# Fitting a nanobody to a mitochondrial 10 kDa heat shock protein

This site mixes hydrophobic side chains with lysines, an arginine and glutamates, spread over strands and loops. A binder has to cover the greasy patches without stranding charges or backbone groups away from water. The target is the mitochondrial 10 kDa heat shock protein from leotiomyceta, and the binder is a nanobody. All structures and binding effects here are computed, and none has been checked by experiment.

Target sequence: MSTTLKSIKSLAPLLDRVLVQRVKMEAKTASGIFLPESSRKELNEARVLAVGPGGLDKDGKRVACGVKVGDKVLIPQYGGSPIKVGDEEFSLFKDHDILAKINE

Starting nanobody: EVQLLESGGGEVQPGGSLRLSCAASGFTISSSHLSWYRQAPGKQREWVSVILPSGFTVYAESVKGRFTISRDNAKNTLYLQMSSLRAEDTAVYYCAKSPSIDIFSADYWGQGTLVTVKP

Predicted starting complex, target first:
């Protein structure tokens, strides 16, 4: 179920949740050939926009998320909880569902 | 043509405040991803904050709670309100326009404005 919010200034993910936005393919190829809208696809790469304080372990201790704001990450093709703010779409993932950090 | 012009930099004491402005022309800021970056001497340029067309804002952890990004759509101007400034905030600050495909990148840059926080 996606949630549409008209206008919010920020989101603070709870526990081990991480707010991300998928990086999109450019409208043109590297050679400059314009791609049709139907052939554009969102990559499984995303940018981290907000990070929760971390989940709790079995002893109640805080375990920080493995990513930080600005990281580029690899996420599953499916999953997460979509959030739409205006015309922008974001996704909430649990930290453990994020596949990898992409080193730049 | 897209142009970005920063102003408001200067010298400030630790704990002080400054407001940076970025006058934009050649595009409408209300529909754009706009960012502040900074570059300290001898360091790589680092992202500071972004404001999305929806008004959603994101901050680097190092400035969260101290800096506020905002915009005035009528004046086509982006702002960065900086408070509780520290020596490590000394840098040239750049206004940037980000493409929608990756908001942590930038297509267009301003010339920068220097902020110096005295030790």
């Amino acid at each position: 179920m996606s949630t549409t919010l008209k206008s919010i200034k920020s989101l603070a993910p709870l526990l081990d949740r991480v707010l991300v936005q998928r990086v999109k393919m450019e409208a043109k190829t590297a050679s400059g050939i314009f791609l049709p809208e139907s052939s554009r696809k969102e990559l499984n790469e995303a940018r981290v926009l907000a990070v929760g304080p971390g989940g709790l372990d079995k002893d109640g201790k805080r375990v920080a998320c493995g990513v930080k704001v600005g990281d580029k990450v690899l996420i599953p093709q499916y999953g997460g909880s979509p959030i739409k703010v205006g015309d922008e779409e974001f996704s909430l993932f649990k930290d453990h569902d994020i596949l990898a950090k992409i080193n730049e | 043509e897209v142009q970005l012009l920063e102003s408001g930099g200067g010298e400030v004491q630790p704990g002080g405040s400054l407001r940076l402005s970025c006058a934009a022309s050649g595009f409408t800021i209300s529909s754009s991803h706009l960012s502040w970056y900074r570059q300290a001497p001898g360091k790589q340029r680092e992202w500071v904050s972004v404001i999305l067309p929806s008004g959603f804002t994101v901050y680097a952890e190092s400035v969260k709670g101290r800096f506020t990004i905002s915009r005035d759509n009528a004046k086509n101007t982006l702002y960065l309100q900086m408070s509780s400034l520290r020596a490590e905030d000394t840098a040239v600050y750049y206004c940037a326009k980000s493409p929608s495909i990756d908001i942590f990148s930038a297509d267009y840059w301003g010339q920068g404005t220097l902020v110096t926080v005295k030790p």

Numbering runs sequentially along each chain rather than by an antibody scheme. At the start, the nanobody's CDR2 lies against the target's Ile8 to Leu11 loop and nearby strands, while CDR3 reaches from target Lys24 across to Arg47, Leu49 and Gly70. Each round changes the running best nanobody.

## Round 1: Val58→Ile/Phe104→Asp

Val58 in CDR2 rests on target Leu49, and Phe104 in CDR3 covers target Arg47, Leu49 and Gly70. Changing them to isoleucine and aspartate brings a large predicted loss, and the variant cannot be placed reliably. Aspartate might pair with Arg47, but it probably cannot replace a ring beside Leu49. The bulkier residue at 58 may also contribute.

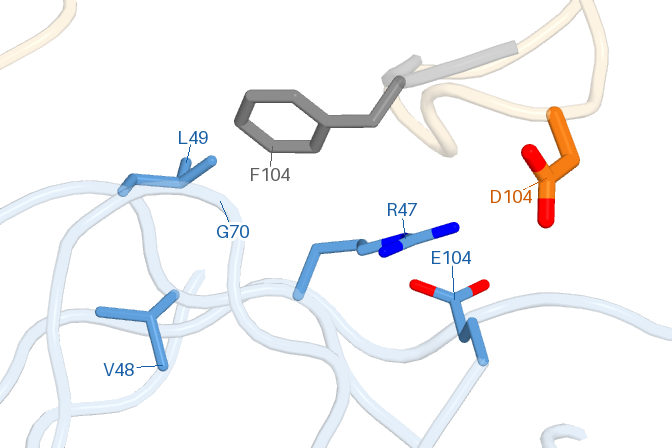
Phe104→Asp overlaid on the earlier pose, with the old side chain gray, the new one orange, and target residues including Arg47, Leu49 and Gly70 blue. Only one of the repeated predictions is pictured each time, with dashes for its possible hydrogen bonds; the text counts only contacts that most of the models share.

## Round 2: Ser54→Tyr/Tyr59→Arg

In CDR2, Ser54 sits against target Val85 and Tyr59 grazes target Val69. With tyrosine and arginine in their places, predicted binding is about the same, so neither is kept. Tyr54 reaches target Ser7 and Val85 to Asp87, hydrogen bonds to Asp87, and makes a backbone bond with target Ile8. Arg59 still only grazes Val69. The extra contacts bring no evident benefit.

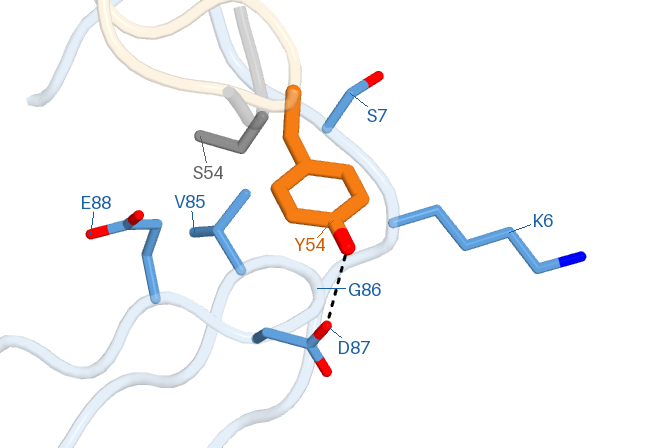
Ser54→Tyr with target Ser7, Val85, Gly86 and Asp87.

## Round 3: Phe56→Thr/Thr57→Glu

Phe56 in CDR2 nestles among target Ile8, Lys9, Ser10, Leu11, Leu19 and Phe90, while Thr57 hydrogen bonds to the Lys9 backbone. The two changes are predicted to destabilize the complex severely, leaving no dependable pose. A small, polar threonine probably cannot fill the ring's hydrophobic space, though this round alone cannot assign the blame.

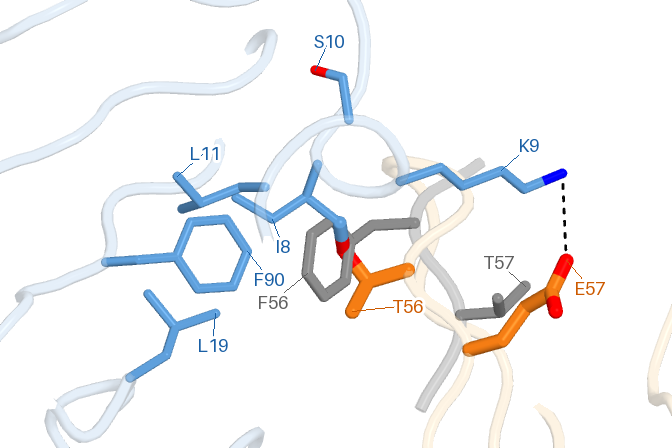
Phe56→Thr/Thr57→Glu with target Ile8 to Leu11, Leu19 and Phe90.

## Round 4: Ser100→Pro

Ser100 in CDR3 has no persistent contact with the target. Proline leaves predicted binding essentially unchanged and is not retained. It just brushes target Lys24, and any stiffening of the loop seems to count for little.

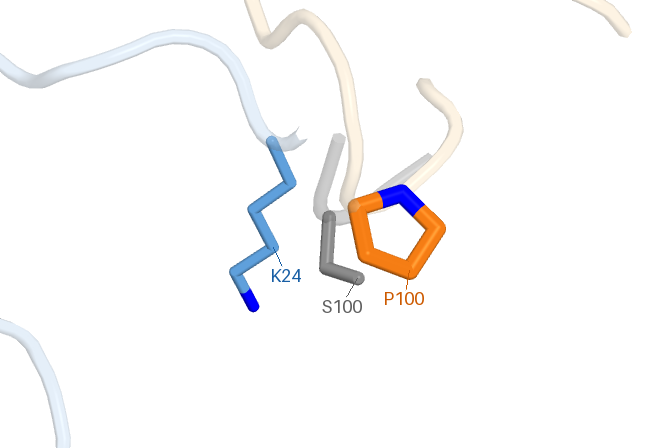
Ser100→Pro near target Lys24.

## Round 5: Leu52→His/Phe56→Trp

Leu52 in CDR2 lies against target Glu88 and Phe90, and Phe56 also touches Phe90. The variant with histidine and tryptophan is a much poorer predicted binder, with no trustworthy pose. The indole may be too large for the space, or histidine too polar beside Phe90, or both.

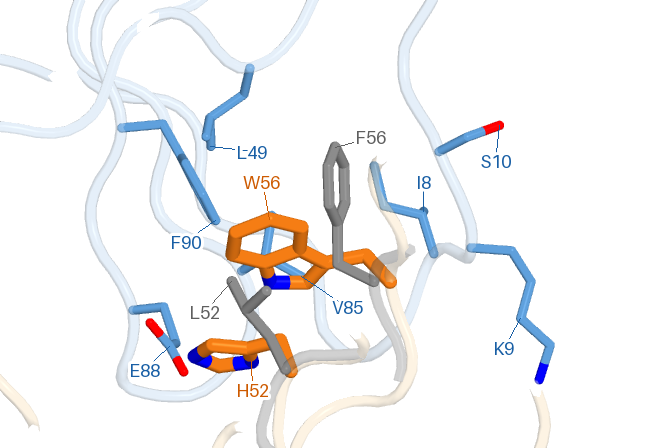
Leu52→His/Phe56→Trp overlaid on the earlier pose, with target Ile8, Lys9, Glu88 and Phe90.

## Round 6: Asp102→Lys

Asp102 in CDR3 lies against target Val23 and forms a salt bridge with target Arg47. Reversing its charge causes a large predicted loss, and the binding pose becomes uncertain. This single change implicates the position directly: lysine presumably turns attraction to Arg47 into repulsion.

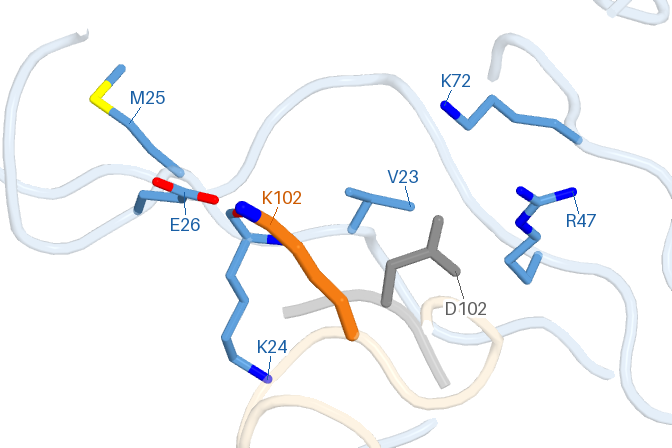
Asp102→Lys overlaid on the earlier pose, with target Val23, Lys24, Arg47 and Lys72.

## Round 7: Phe56→Tyr/Phe104→Leu

Phe56, between the target's Ile8 loop and Phe90, gains a hydroxyl, while Phe104, over target Arg47, Leu49 and Gly70, becomes aliphatic. Predicted binding holds level, and the starting design remains the running best. Tyr56 hydrogen bonds to the target's Leu11 backbone and picks up Val85, but no longer packs against Lys9 or Phe90. Leu104 keeps Arg47 and Gly70 and lets go of Leu49. Both sites seem to tolerate substitutes of similar character.

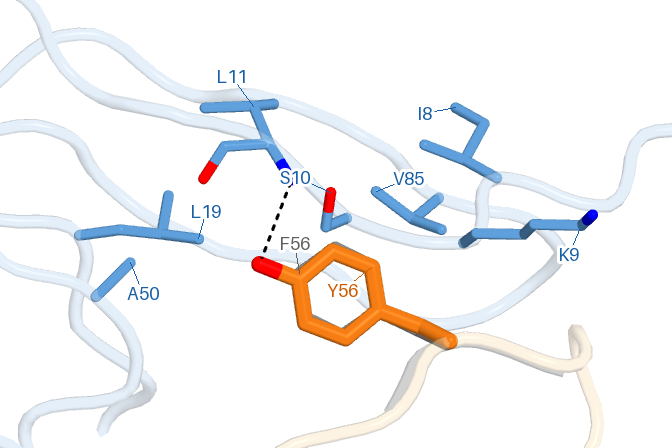
Phe56→Tyr with target Ile8, Leu11, Leu19 and Val85.

## Round 8: Thr57→Asn/Val58→Leu

Thr57 holds the backbone of target Lys9 through both its own backbone and its hydroxyl, and Val58 touches target Leu49. Asparagine and leucine here are predicted to destabilize the complex. Asn57 keeps only the bond between backbones. Leu58 still meets Leu49, but the binder's Phe104 no longer packs there, so crowding or the missing hydrogen bond could explain the loss.

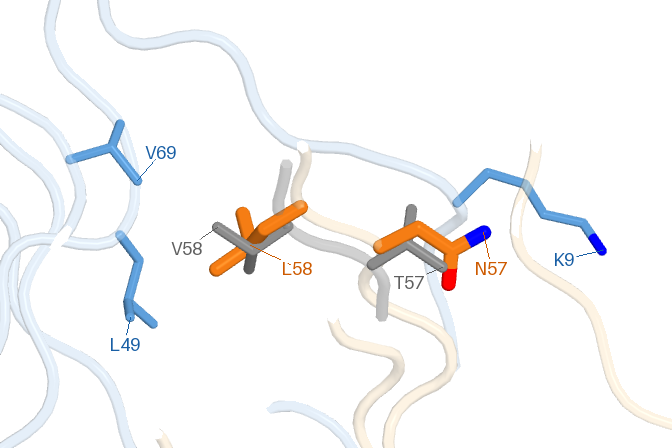
Thr57→Asn/Val58→Leu with target Lys9, Leu49 and Val69.

## Round 9: Tyr59→Val/Ile101→Leu

Tyr59 skims target Val69. Ile101 in CDR3 leans on target Lys24 and Glu26 and shares a backbone hydrogen bond with Lys24. The changes make no appreciable predicted difference and are set aside. Val59 still skims Val69, and Leu101 keeps its hold on Lys24 while losing Glu26, suggesting that exact side-chain shape matters little at either position.

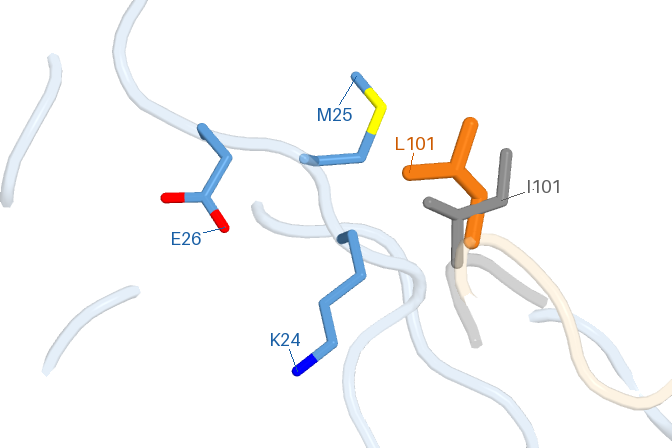
Ile101→Leu with target Lys24, Met25 and Glu26.

## Round 10: Val58→Asp/Phe104→Met

Val58 and Phe104, both in contact with target Leu49, become aspartate and methionine. A large predicted loss follows, with no reliable placement. Since leucine is tolerated at 104 in round 7, the likelier cause is a carboxylate pressed against Leu49, although methionine is not tested alone.

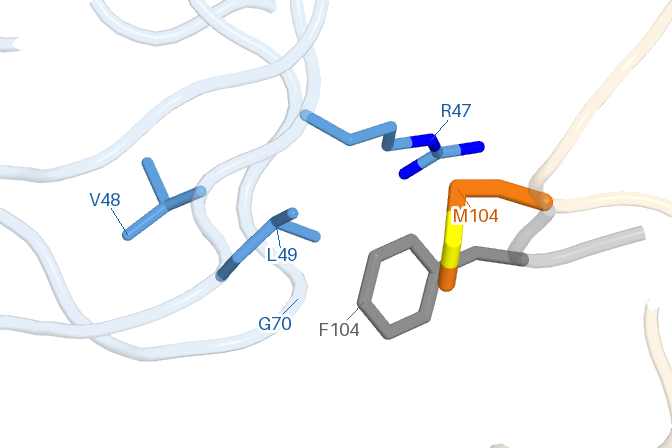
Phe104→Met overlaid on the earlier pose, with target Arg47, Val48, Leu49 and Gly70.

## Round 11: Thr57→Glu

Thr57, whose backbone and hydroxyl bond to target Lys9, now changes alone to glutamate. This is predicted to stabilize the complex, and the variant becomes the running best. Glu57 gives up the hydroxyl's bond, keeps the backbone pairing and lies against Lys9. Opposite charges may help, though no salt bridge is seen. The result points to Phe56→Thr as the damaging change in round 3.

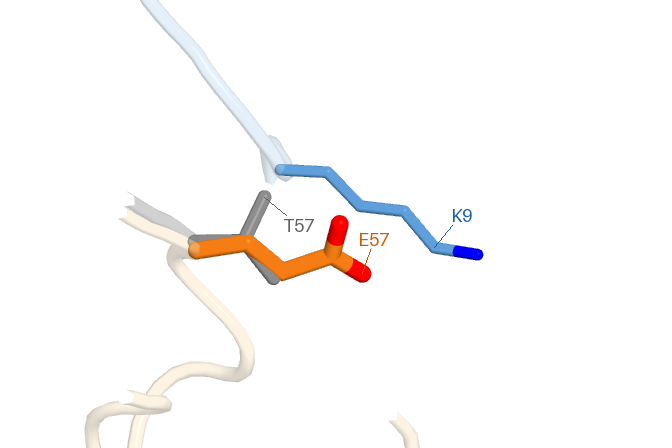
Thr57→Glu beside target Lys9.

## Round 12: Asp102→Tyr/Ile103→Val

In the running best, Asp102 touches target Val23 and pairs with Arg47, while its CDR3 neighbour Ile103 lightly contacts target Gln21 and Leu49. Tyrosine and valine make a far poorer predicted binder. Tyr102 keeps Val23 and hydrogen bonds to target Glu26, but the salt bridge is gone and Val103 has no lasting contact. The binder also loses Ile101's backbone bond to Lys24 and Phe104's packing on Leu49, which suggests that the salt bridge helps position the whole loop.

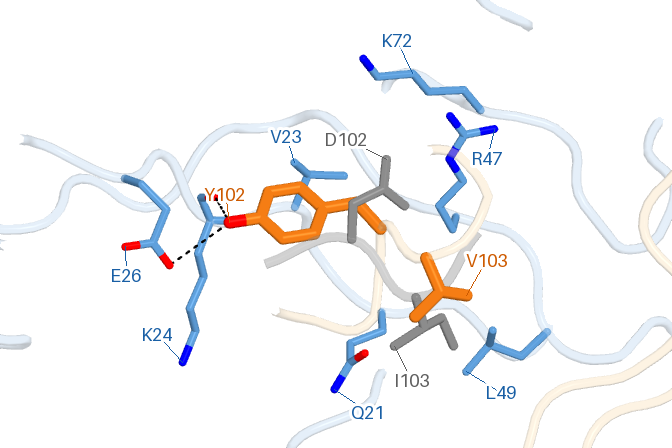
Asp102→Tyr/Ile103→Val with target Gln21, Val23, Glu26, Arg47 and Leu49.

## Round 13: Pro53→Ile/Pro99→Arg

Pro53 in CDR2 grazes target Glu88, and Pro99 in CDR3 makes no consistent contact. Replacing both gives a predicted gain, and the pair is carried forward with Glu57. Ile53 still only grazes Glu88, whereas Arg99 forms a salt bridge with target Glu26. Elsewhere in the binder, Asp102 gains packing against target Arg47 and His33 loses its hydrogen bond to Glu88. The new charge pair is a plausible cause, but removing either proline could also let a loop settle.

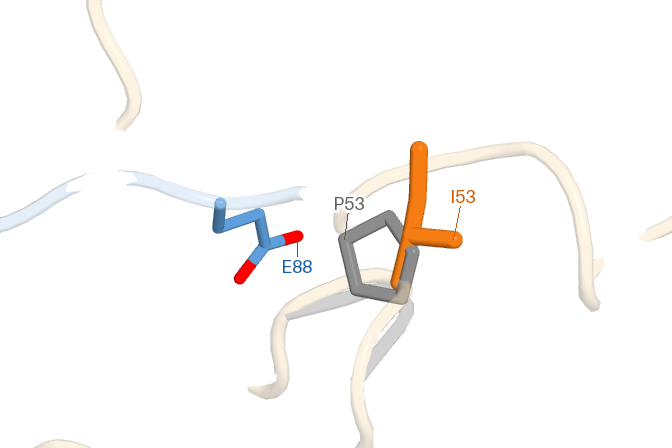
Pro53→Ile near target Glu88.

## Round 14: Ile101→Val/Ile103→Val

Ile101, against target Lys24 and Glu26, and Ile103, at the edge of target Gln21 and Leu49, each lose a carbon. Predicted binding scarcely moves, so the isoleucines stay. Val101 keeps its backbone bond and packing with Lys24 but not the Glu26 contact, and Val103 retains the light contacts. Tolerance of Val103 suggests that Asp102→Tyr drives the loss in round 12.

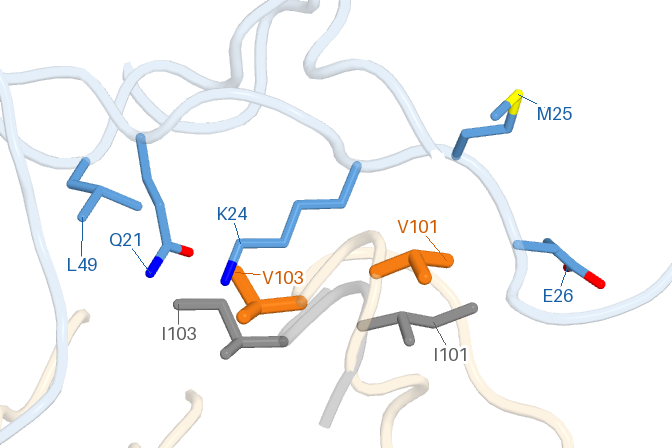
Ile101→Val/Ile103→Val with target Gln21, Lys24, Glu26 and Leu49.

## Round 15: Ser100→Gln/Ile101→Gln

Ser100 now brushes target Lys24, the backbone partner of Ile101. Glutamine at both positions is predicted to be roughly neutral and is not adopted. Gln100 has no stable contact, and Gln101 only skims target Val23 and Lys24, without the backbone bond. The contacts do not explain why this costs so little.

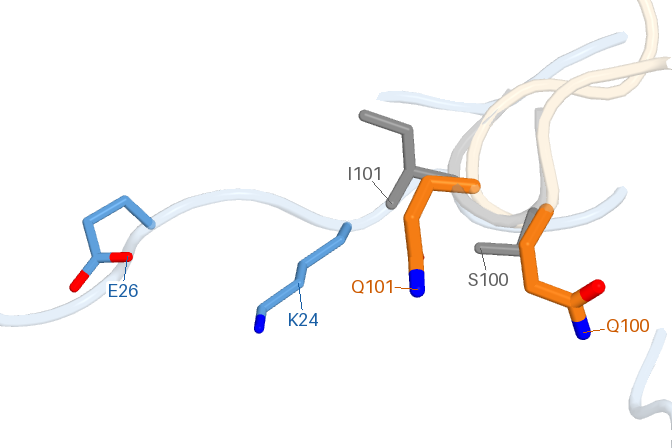
Ser100→Gln/Ile101→Gln with target Lys24 and Glu26.

## Round 16: Ile101→Ser/Ile103→Pro

Ile101, on target Lys24 and Glu26, becomes small and polar, and Ile103, lightly touching target Gln21 and Leu49, becomes proline. The variant is a better predicted binder and takes over as the running best. Ser101 keeps the backbone bond and packing with Lys24, Pro103 just reaches Gln21, and the binder's Phe104 stops packing against Leu49. These sparser contacts do not account for the gain. Proline may preorganize the loop beside Asp102, but neither change is tested separately.

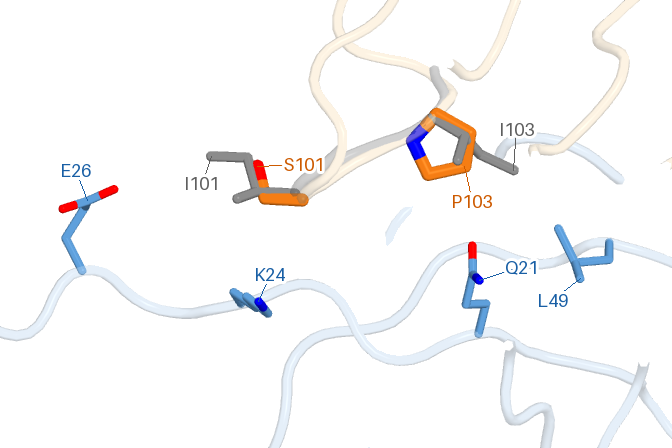
Ile101→Ser/Ile103→Pro with target Gln21, Lys24, Glu26 and Leu49.

## Round 17: Leu34→Met

Leu34 in CDR1 has no sustained contact with the target. Methionine leaves the predicted stability of the complex about where it was and is not kept. It too stays clear of the target, which probably explains the indifference.

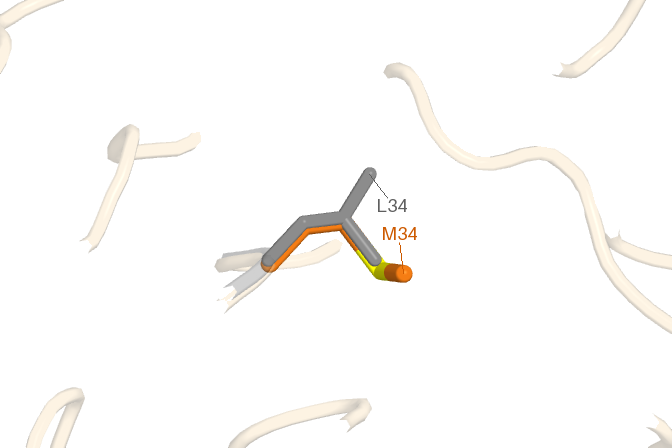
Leu34→Met, with no target residue close enough to draw.

## The resulting design

The overall best is the round 16 design, carrying Pro53→Ile/Thr57→Glu/Pro99→Arg/Ile101→Ser/Ile103→Pro. It is a far better predicted binder than the start, with a confidently modelled interface. Its Ser54 hydrogen bonds to target Glu88, while Arg99's salt bridge to target Glu26 is no longer among the main contacts.

Final sequence: EVQLLESGGGEVQPGGSLRLSCAASGFTISSSHLSWYRQAPGKQREWVSVILISGFEVYAESVKGRFTISRDNAKNTLYLQMSSLRAEDTAVYYCAKSRSSDPFSADYWGQGTLVTVKP

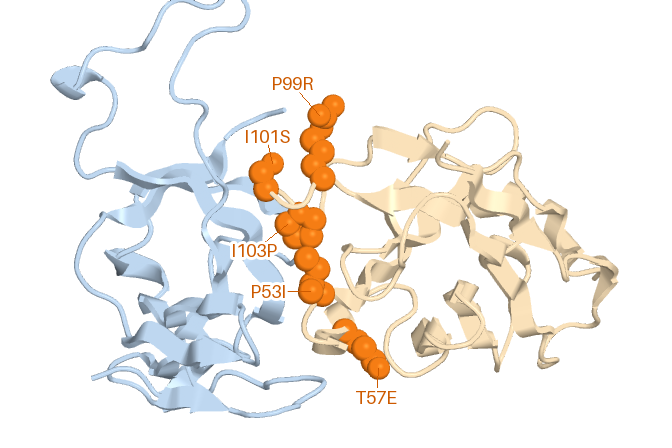
The whole final complex, with the target pale blue, the binder pale orange and side chains that differ from the start as orange spheres.

## What this target wants from a binder

In CDR2, the predictions favor phenylalanine or tyrosine at 56, against target Ile8, Leu11 and Leu19, and glutamate at 57, paired through its backbone with target Lys9. They also favor keeping Leu52 on target Phe90 and the compact Val58 on target Leu49, though neither is changed alone. Framework Trp47 rests on target Val69 and is never varied.

In CDR3, they favor aspartate at 102 facing target Arg47, and a hydrophobic residue such as phenylalanine or leucine at 104, over Arg47 and Gly70. Position 101 meets the backbone of target Lys24 and needs no bulky side chain. Ser101 with Pro103, and Ile53 with Arg99, are favored as pairs, while positions 34, 54, 59 and 100 appear permissive.

The predictions argue against giving up the acid at 102 and, less directly, against threonine or tryptophan at 56, extra bulk at 58, and acidic side chains beside target Leu49.